The target is a response regulatory domain-containing protein from a Nitrospirota bacterium, and the sequence used here may be just one domain of it. The binding site spans helices, a strand and loops, and mixes hydrophobic side chains with charged ones.

Target sequence: MSGERILIVEDEAIQGMAAKDVLAKDGYDVMPVPFTGEEAIELIEQSPPDLAIIDITLGDEIDGIQVARHLLKKHKVPIIYLTAHTDDETIDEAKKTEPFGFIYKPCEDRDLLKMVDEALKDTDT

The binder is a nanobody (VHH), starting from this sequence: QVQLVESGGGLVQAGGSLRLSCTASGRRVLFLAIAWFRQAPGKERDRVSAIQGLNGQTWYHDSVKGRFTISRDNAKNTVYLQMNSLKPEDTAVYYCAADRAGPSDNPEYYDYWGQGTQVTVSS

Backbone model:
């Protein structure tokens, strides 16, 4: 029983595991949650996801936008960005990857699930 | 891909009320952040109010706090601006603007715009 593969890139381990638990309970195949952009890129190279949920601000050298760009070089995968704060320049750079949308933290589980479902439907083109 | 249609503008006497609506249609409309801007003759567009896409958090310009209320009906993809205690200085073309990332006070960062609706407040 496999659902769509979901990558969650979140350097706050509790938040990443909470999102994983929510999605897994709803039937998605959630990949191991990397703590860094480098780990995320390694996972993508082994097996790409069907959808990626990426925190824009990772606490390391490779930020979330760079992870998204890496994924999109070879794959047509919807991107949902997570953000806790609005920085117009950072948001403008993220928009250039043409993501499905943005989630401002905190968000309710049902809103996360709804956005993931809608994003997966949107990629059938 | 997203179209915004404003409605509810018109002529009203000072002290009166109007309710503006902004309805989003098209692809990917469910989680848009919506802001209302207004532009009086000879002036730049200023953000009047905004509402976040997912969590419904709101913002108001100081000049309208207590008089204007923004709200959202997600089932209809519609955002409302209830404008009470209107003053002649509220006279402007009101635009709704939408963005997937969230509201900004800089109009350059909004991906989608309506055509505007005139609000005229007479003395």
């Amino acid at each position: 029983m496999s659902g769509e593969r979901i990558l969650i890139v979140e350097d706050e381990a509790i938040q990443g595991m909470a999102a994983k638990d929510v999605l897994a309970k709803d039937g998605y195949d959630v990949m191991p949650v990397p703590f860094t952009g480098e780990e995320a890129i390694e996972l993508i190279e082994q097996s790409p996801p069907d959808l990626a949920i990426i925190d824009i601000t990772l606490g390391d050298e490779i930020d979330g936008i760079q992870v998204a760009r890496h994924l999109l070089k070879k794959h047509k995968v919807p991107i949902i960005y997570l953000t806790a704060h609005t920085d117009d320049e950072t948001i403008d750079e993220a928009k250039k990857t043409e993501p499905f949308g943005f989630i401002y933290k905190p968000c309710e589980d049902r809103d996360l699930l709804k956005m993931v479902d809608e994003a997966l439907k949107d990629t059938d083109t | 891909q997203v179209q915004l249609v404003e409605s509810g503008g018109g002529l009203v006497q000072a002290g009166g009320s109007l309710r503006l609506s902004c309805t989003a249609s098209g692809r990917r409309v469910l989680f848009l952040a919506i802001a209302w801007f207004r532009q009086a003759p000879g002036k730049e567009r200023d953000r009047v109010s905004a509402i976040q896409g997912l969590n419904g958090q709101t913002w108001y310009h100081d000049s309208v706090k207590g008089r204007f209320t923004i709200s959202r009906d997600n089932a209809k993809n519609t955002v409302y601006l209830q404008m009470n205690s209107l003053k002649p200085e509220d006279t402007a073309v009101y635009y709704c603007a939408a963005d997937r990332a969230g509201p900004s006070d800089n109009p350059e960062y909004y991906d989608y715009w309506g055509q505007g609706t005139q609000v005229t407040v007479s003395s």

On the target, the strand contributes G101, F102, I103 and Y104, and the loops T86, P99 and F100. The helices supply D88, I91, D92 and K95, along with D111, K114, M115 and E118. Numbering is sequential along each chain and follows no antibody scheme. Every structure and outcome here is computed, not measured. Each candidate is compared with the parent sequence, meaning the best design so far.

Candidate 1. What does the substitution F31N do in the binder's CDR1?

Result: The predicted effect is negative. Binder F31 rests against target F100, K114, M115 and E118, whereas the asparagine variant cannot be placed confidently. A small polar amide probably cannot replace the ring's nonpolar surface.

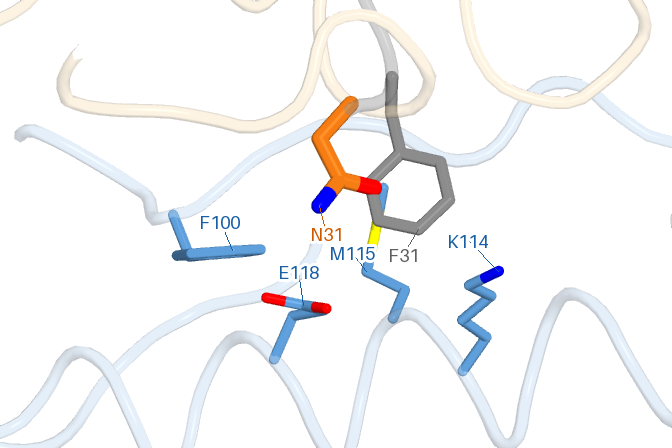
F31N beside target F100, K114, M115 and E118, with the old side chain gray, the new one orange and target residues blue. Dashes in these pictures mark polar contacts in a single prediction; only those that persist from model to model count as bonds in the text.

Candidate 2. How does L30K, one position earlier, fare?

Result: It comes out about level, and the parent sequence stays. Leucine lies against target E118, and lysine forms a salt bridge with it instead. Meanwhile the backbone hydrogen bond from binder A101 to target Y104 disappears, so gain and loss may cancel.

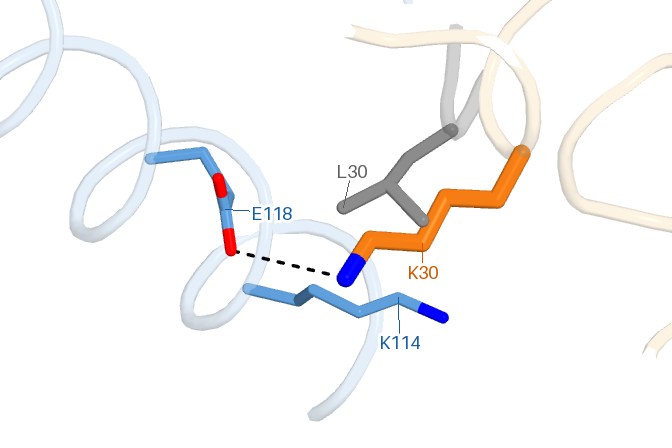
L30K with target K114 and E118.

Candidate 3. What happens when F31Y, L54G and R100Y alter all three CDRs?

Result: The candidate comes out behind in the prediction, with no reliable binding arrangement. In the parent sequence, F31 has the contacts already described, L54 touches target I103, D111 and M115, and R100 hydrogen-bonds to the backbone of target P99. Glycine's lack of a side chain could cost packing, but no one substitution can be blamed.

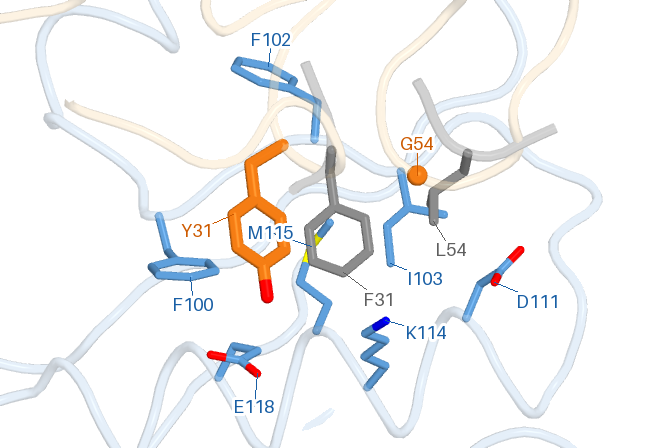
F31Y and L54G among target residues including F100, I103, M115 and E118.

Candidate 4. What is the effect of D99L, G102L and N106I together in CDR3?

Result: The predicted effect is negative, and the complex becomes uncertain. Binder D99 forms a salt bridge with target K95, which leucine cannot do, while binder G102 and N106 only graze target Y104 and D88, respectively. The missing charge or the added bulk could be responsible.

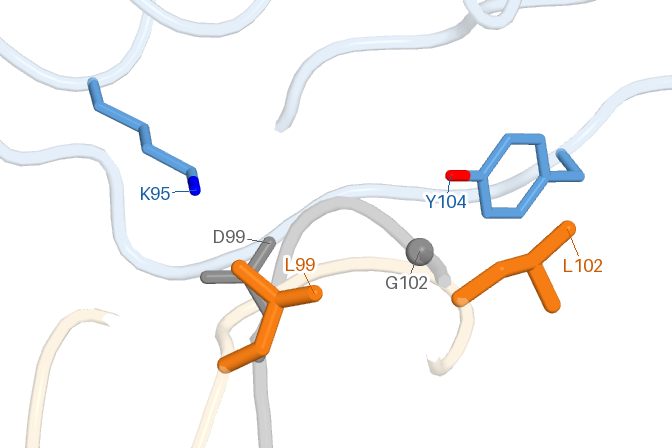
G102L and D99L with target K95 and Y104.

Candidate 5. How does Q52F in CDR2 compare with the parent sequence?

Result: It falls behind in the prediction. The glutamine just brushes target Y104, and the phenylalanine variant has no dependable placement. So faint a contact does not explain the loss.

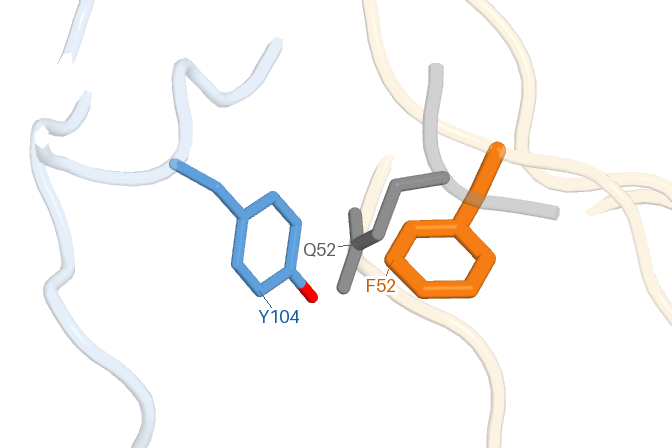
Q52F next to target Y104.

Candidate 6. What follows from R28F in CDR1?

Result: This substitution has a negative predicted effect. Arginine lies against target F100 and pairs with target D122. Phenylalanine is rigid and uncharged, but with no trustworthy model of its complex, it is unclear which difference matters.

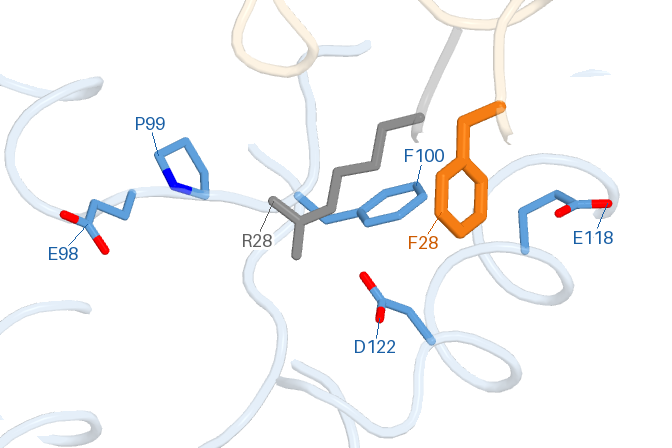
R28F near target P99, F100, E118 and D122.

Candidate 7. What if A101M lengthens a side chain in CDR3?

Result: The candidate comes out behind, and its position on the target is unresolved. Alanine nestles against target I91 and F102, with a backbone hydrogen bond to target Y104. Methionine is also hydrophobic, so lack of room is a plausible cause.

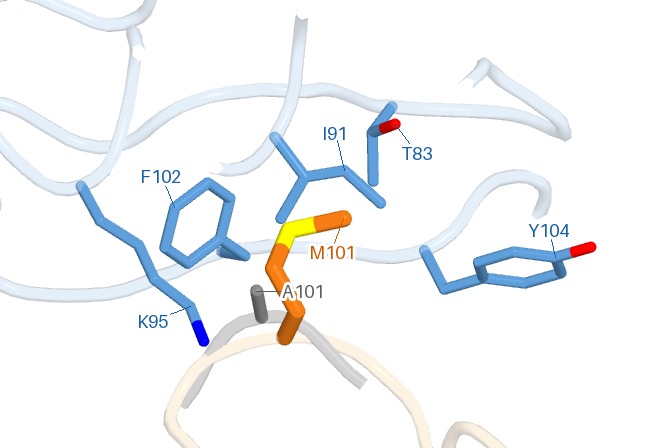
A101M with target I91, K95, F102 and Y104.

Candidate 8. How does R100I, at the neighboring CDR3 position, turn out?

Result: It comes out far ahead in the prediction and becomes the parent sequence. Arginine's hydrogen bond to the backbone of target P99 gives way to isoleucine packing against target F102, which suggests that a compact hydrophobic side chain suits this aromatic surface. The backbone hydrogen bond to target Y104 shifts from binder A101 to G102. Binder R28 also loses its salt bridge to target D122, so that pairing appears dispensable here.

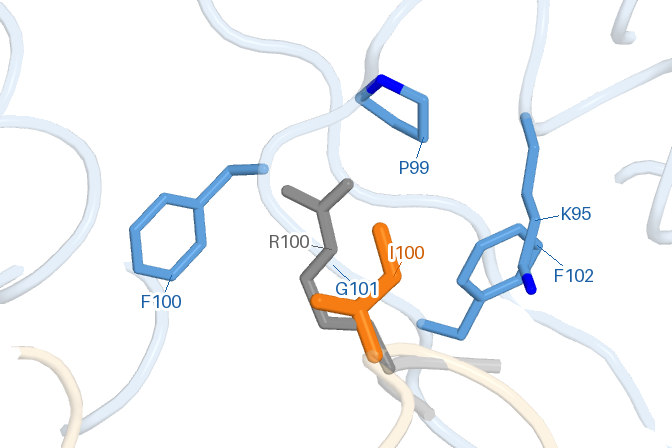
R100I beside target K95, P99, F100 and F102.

Candidate 9. With binder I100 in place, what does L54Y do in CDR2?

Result: The predicted effect is positive, and the substitution is kept. In the parent sequence, leucine contacts target I103 and D111. Tyrosine retains both, reaches target M115 and hydrogen-bonds to the backbone of target Y104. Its advantage probably lies in combining a ring for packing with a hydroxyl that can engage the main chain.

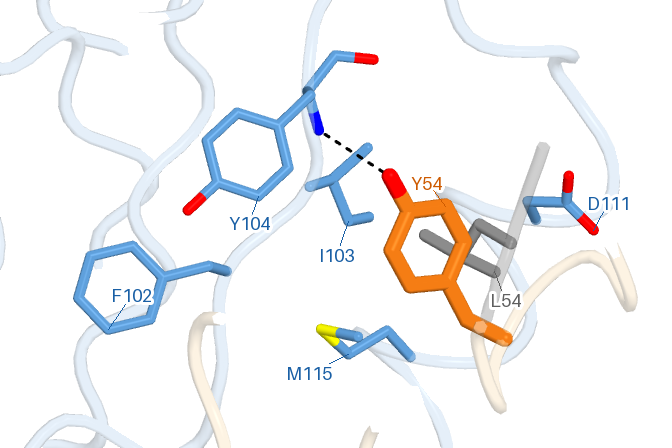
L54Y with target I103, Y104, D111 and M115.

Candidate 10. What comes of Y109K in CDR3?

Result: This candidate comes out ahead in the prediction and takes over as the parent sequence. Tyrosine leans on target D88 and D92 and has a backbone hydrogen bond to target K95. Lysine preserves that bond and the D88 contact while forming a salt bridge with D92. A positive charge seems to complement this acidic patch better than a neutral ring.

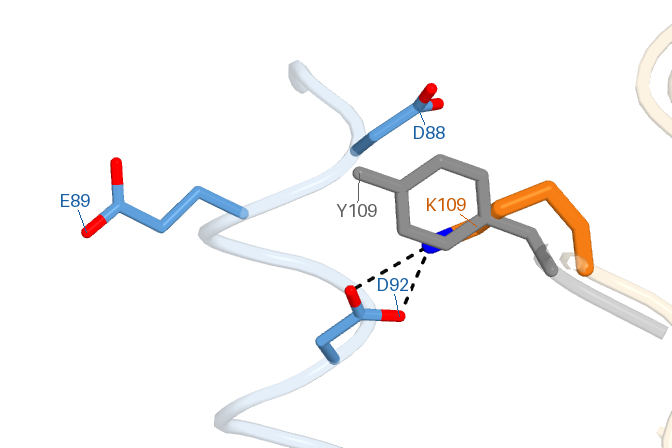
Y109K near target D88, E89 and D92.

Candidate 11. How does the design respond to N55T in CDR2?

Result: The predicted effect is strongly negative. Asparagine only skims target D111, threonine makes no lasting contact, and binder K109 loses its backbone hydrogen bond to target K95. These changes hardly account for so large a drop. Asparagine may support a loop shape that branched threonine disfavors, though that is conjecture.

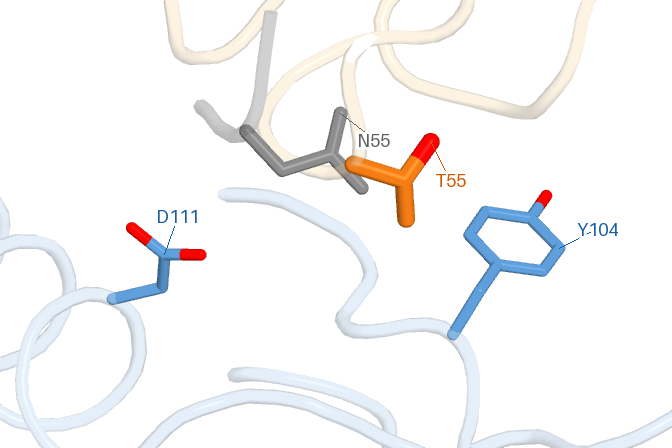
N55T with target Y104 and D111.

Candidate 12. What do Y54K and N55H in CDR2 do alongside N106S in CDR3?

Result: They put the candidate far behind in the prediction, without a credible bound structure. Lysine removes the ring that covers target I103, D111 and M115, histidine replaces the apparently sensitive binder N55, and binder N106 has no stable contact to lose. The CDR2 substitutions are the likelier causes, but their effects are not separated.

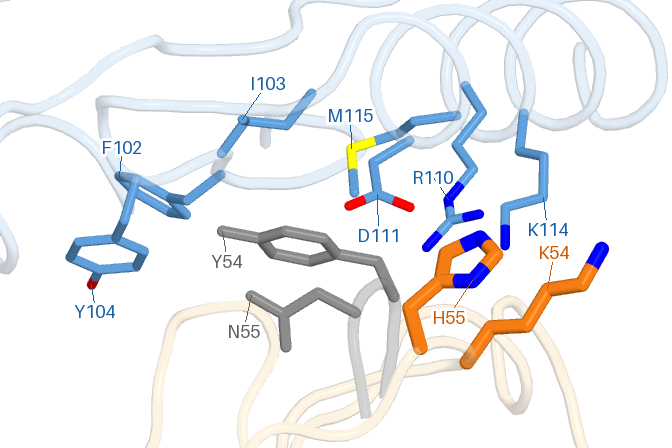
Y54K and N55H, overlaid on the earlier design's pose, with target I103, Y104, D111 and M115.

Candidate 13. What about Y54Q in CDR2 combined with I100P and N106Y in CDR3?

Result: Together they have a large negative predicted effect, and no confident complex emerges. Gone are the binder's Y54 ring and the isoleucine that now touches target P99 and F102, while binder N106 had no regular partner. Proline might also distort CDR3, but the share of each substitution is unknown.

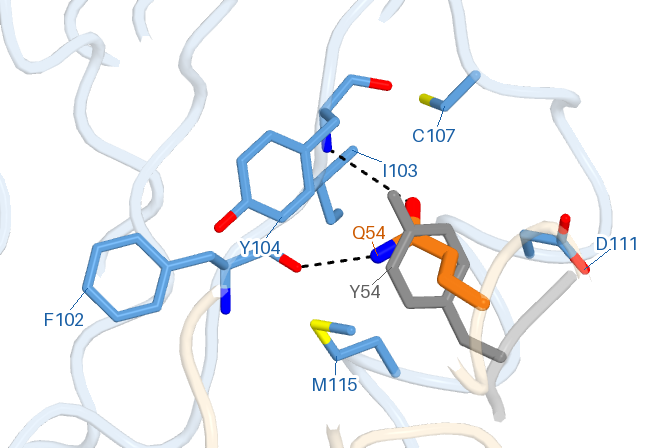
Y54Q beside target I103, Y104, D111 and M115.

Candidate 14. How does Y54R fare on its own?

Result: It lands far behind in the prediction. Arginine could in principle pair with target D111, yet the variant finds no convincing fit. This single substitution supports the inference that tyrosine's packing against target I103 and M115, with its bond to the Y104 backbone, matters more here than an opposite charge.

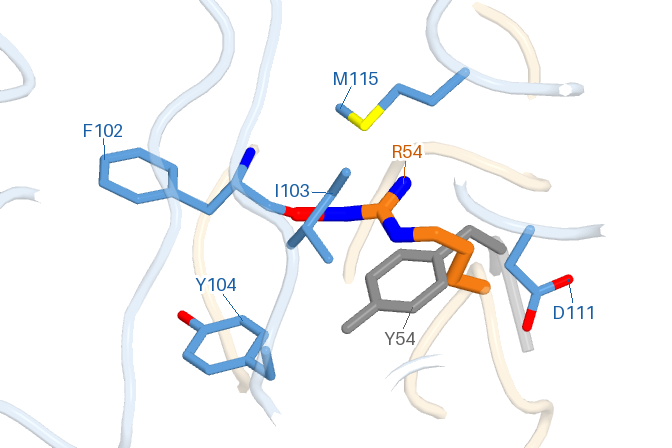
Y54R among target F102, I103, Y104, D111 and M115.

Candidate 15. What changes with K109R in CDR3?

Result: The predicted effect is roughly neutral, so lysine stays. Arginine moves the salt bridge from target D92 to D88, touches target I91 and hydrogen-bonds to the backbone of target T86, keeping the backbone bond to K95. Binder N106 also gains a hydrogen bond to target D88. The extra contacts bring no clear benefit, which suggests that the positive charge is what counts.

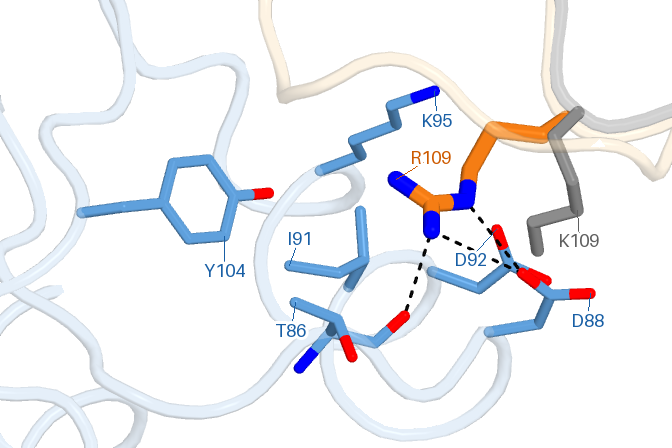
K109R with target T86, D88, I91, D92 and K95.

Candidate 16. What results from L30G in CDR1 with P103V and Y110W in CDR3?

Result: The candidate comes out ahead in the prediction, and all three substitutions are kept. Valine settles against target T86 and Y104, where proline had no consistent contact. Binder L30 had only grazed target K114, and neither G30 nor either residue at binder position 110 steadily engages the target. The backbone hydrogen bond to target Y104 returns from binder G102 to A101, binder S104 gains a hydrogen bond to target D88, and binder K109 adds packing against target D92. Valine's contacts offer a possible explanation, but it is never tested alone.

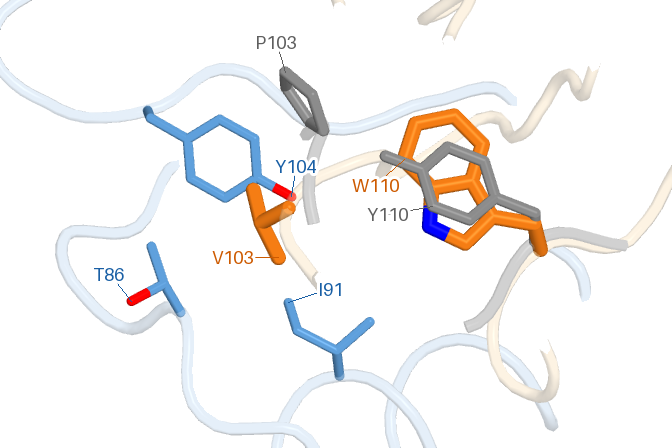
P103V and Y110W with target T86, I91 and Y104.

Candidate 16 is the best design overall, carrying L30G, L54Y, R100I, P103V, Y109K and Y110W. It comes out far ahead of the starting nanobody in the prediction, with a confidently modelled interface.

Final sequence: QVQLVESGGGLVQAGGSLRLSCTASGRRVGFLAIAWFRQAPGKERDRVSAIQGYNGQTWYHDSVKGRFTISRDNAKNTVYLQMNSLKPEDTAVYYCAADIAGVSDNPEKWDYWGQGTQVTVSS

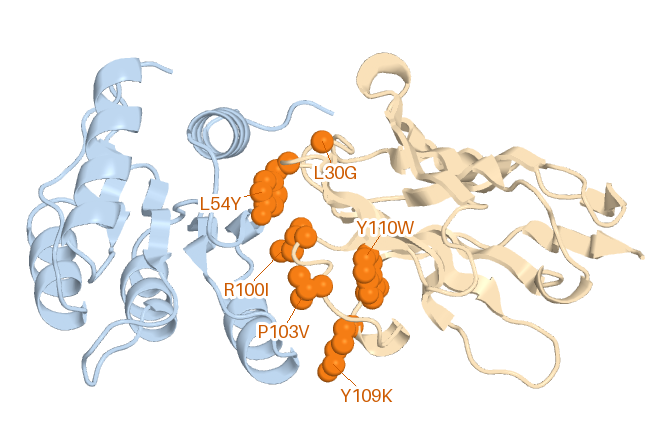
The whole final complex, with the target pale blue, the binder pale orange and the side chains that differ from the start as orange spheres.

The predictions favor a binder that covers the target's strand and nearby nonpolar surface with well-sized hydrophobic side chains. That means isoleucine at binder position 100 against target P99 and F102, a small alanine at 101 against target F102, and tyrosine at 54 to cover target I103 and M115 and bond to the Y104 backbone. Binder F31 supplies a ring against target K114, M115 and E118, and binder V103 may add useful packing at target T86 and Y104.

Around this core, the predictions favor complementary charges: binder D99 and D111 facing target K95, and lysine or arginine at binder position 109 facing target D88 and D92. Within the binder, they disfavor a small polar residue at 31, arginine at 54 and a long side chain at 101. They also favor leaving R28, Q52 and N55 in place, since the single substitution tried at each falls behind for reasons the contacts do not settle.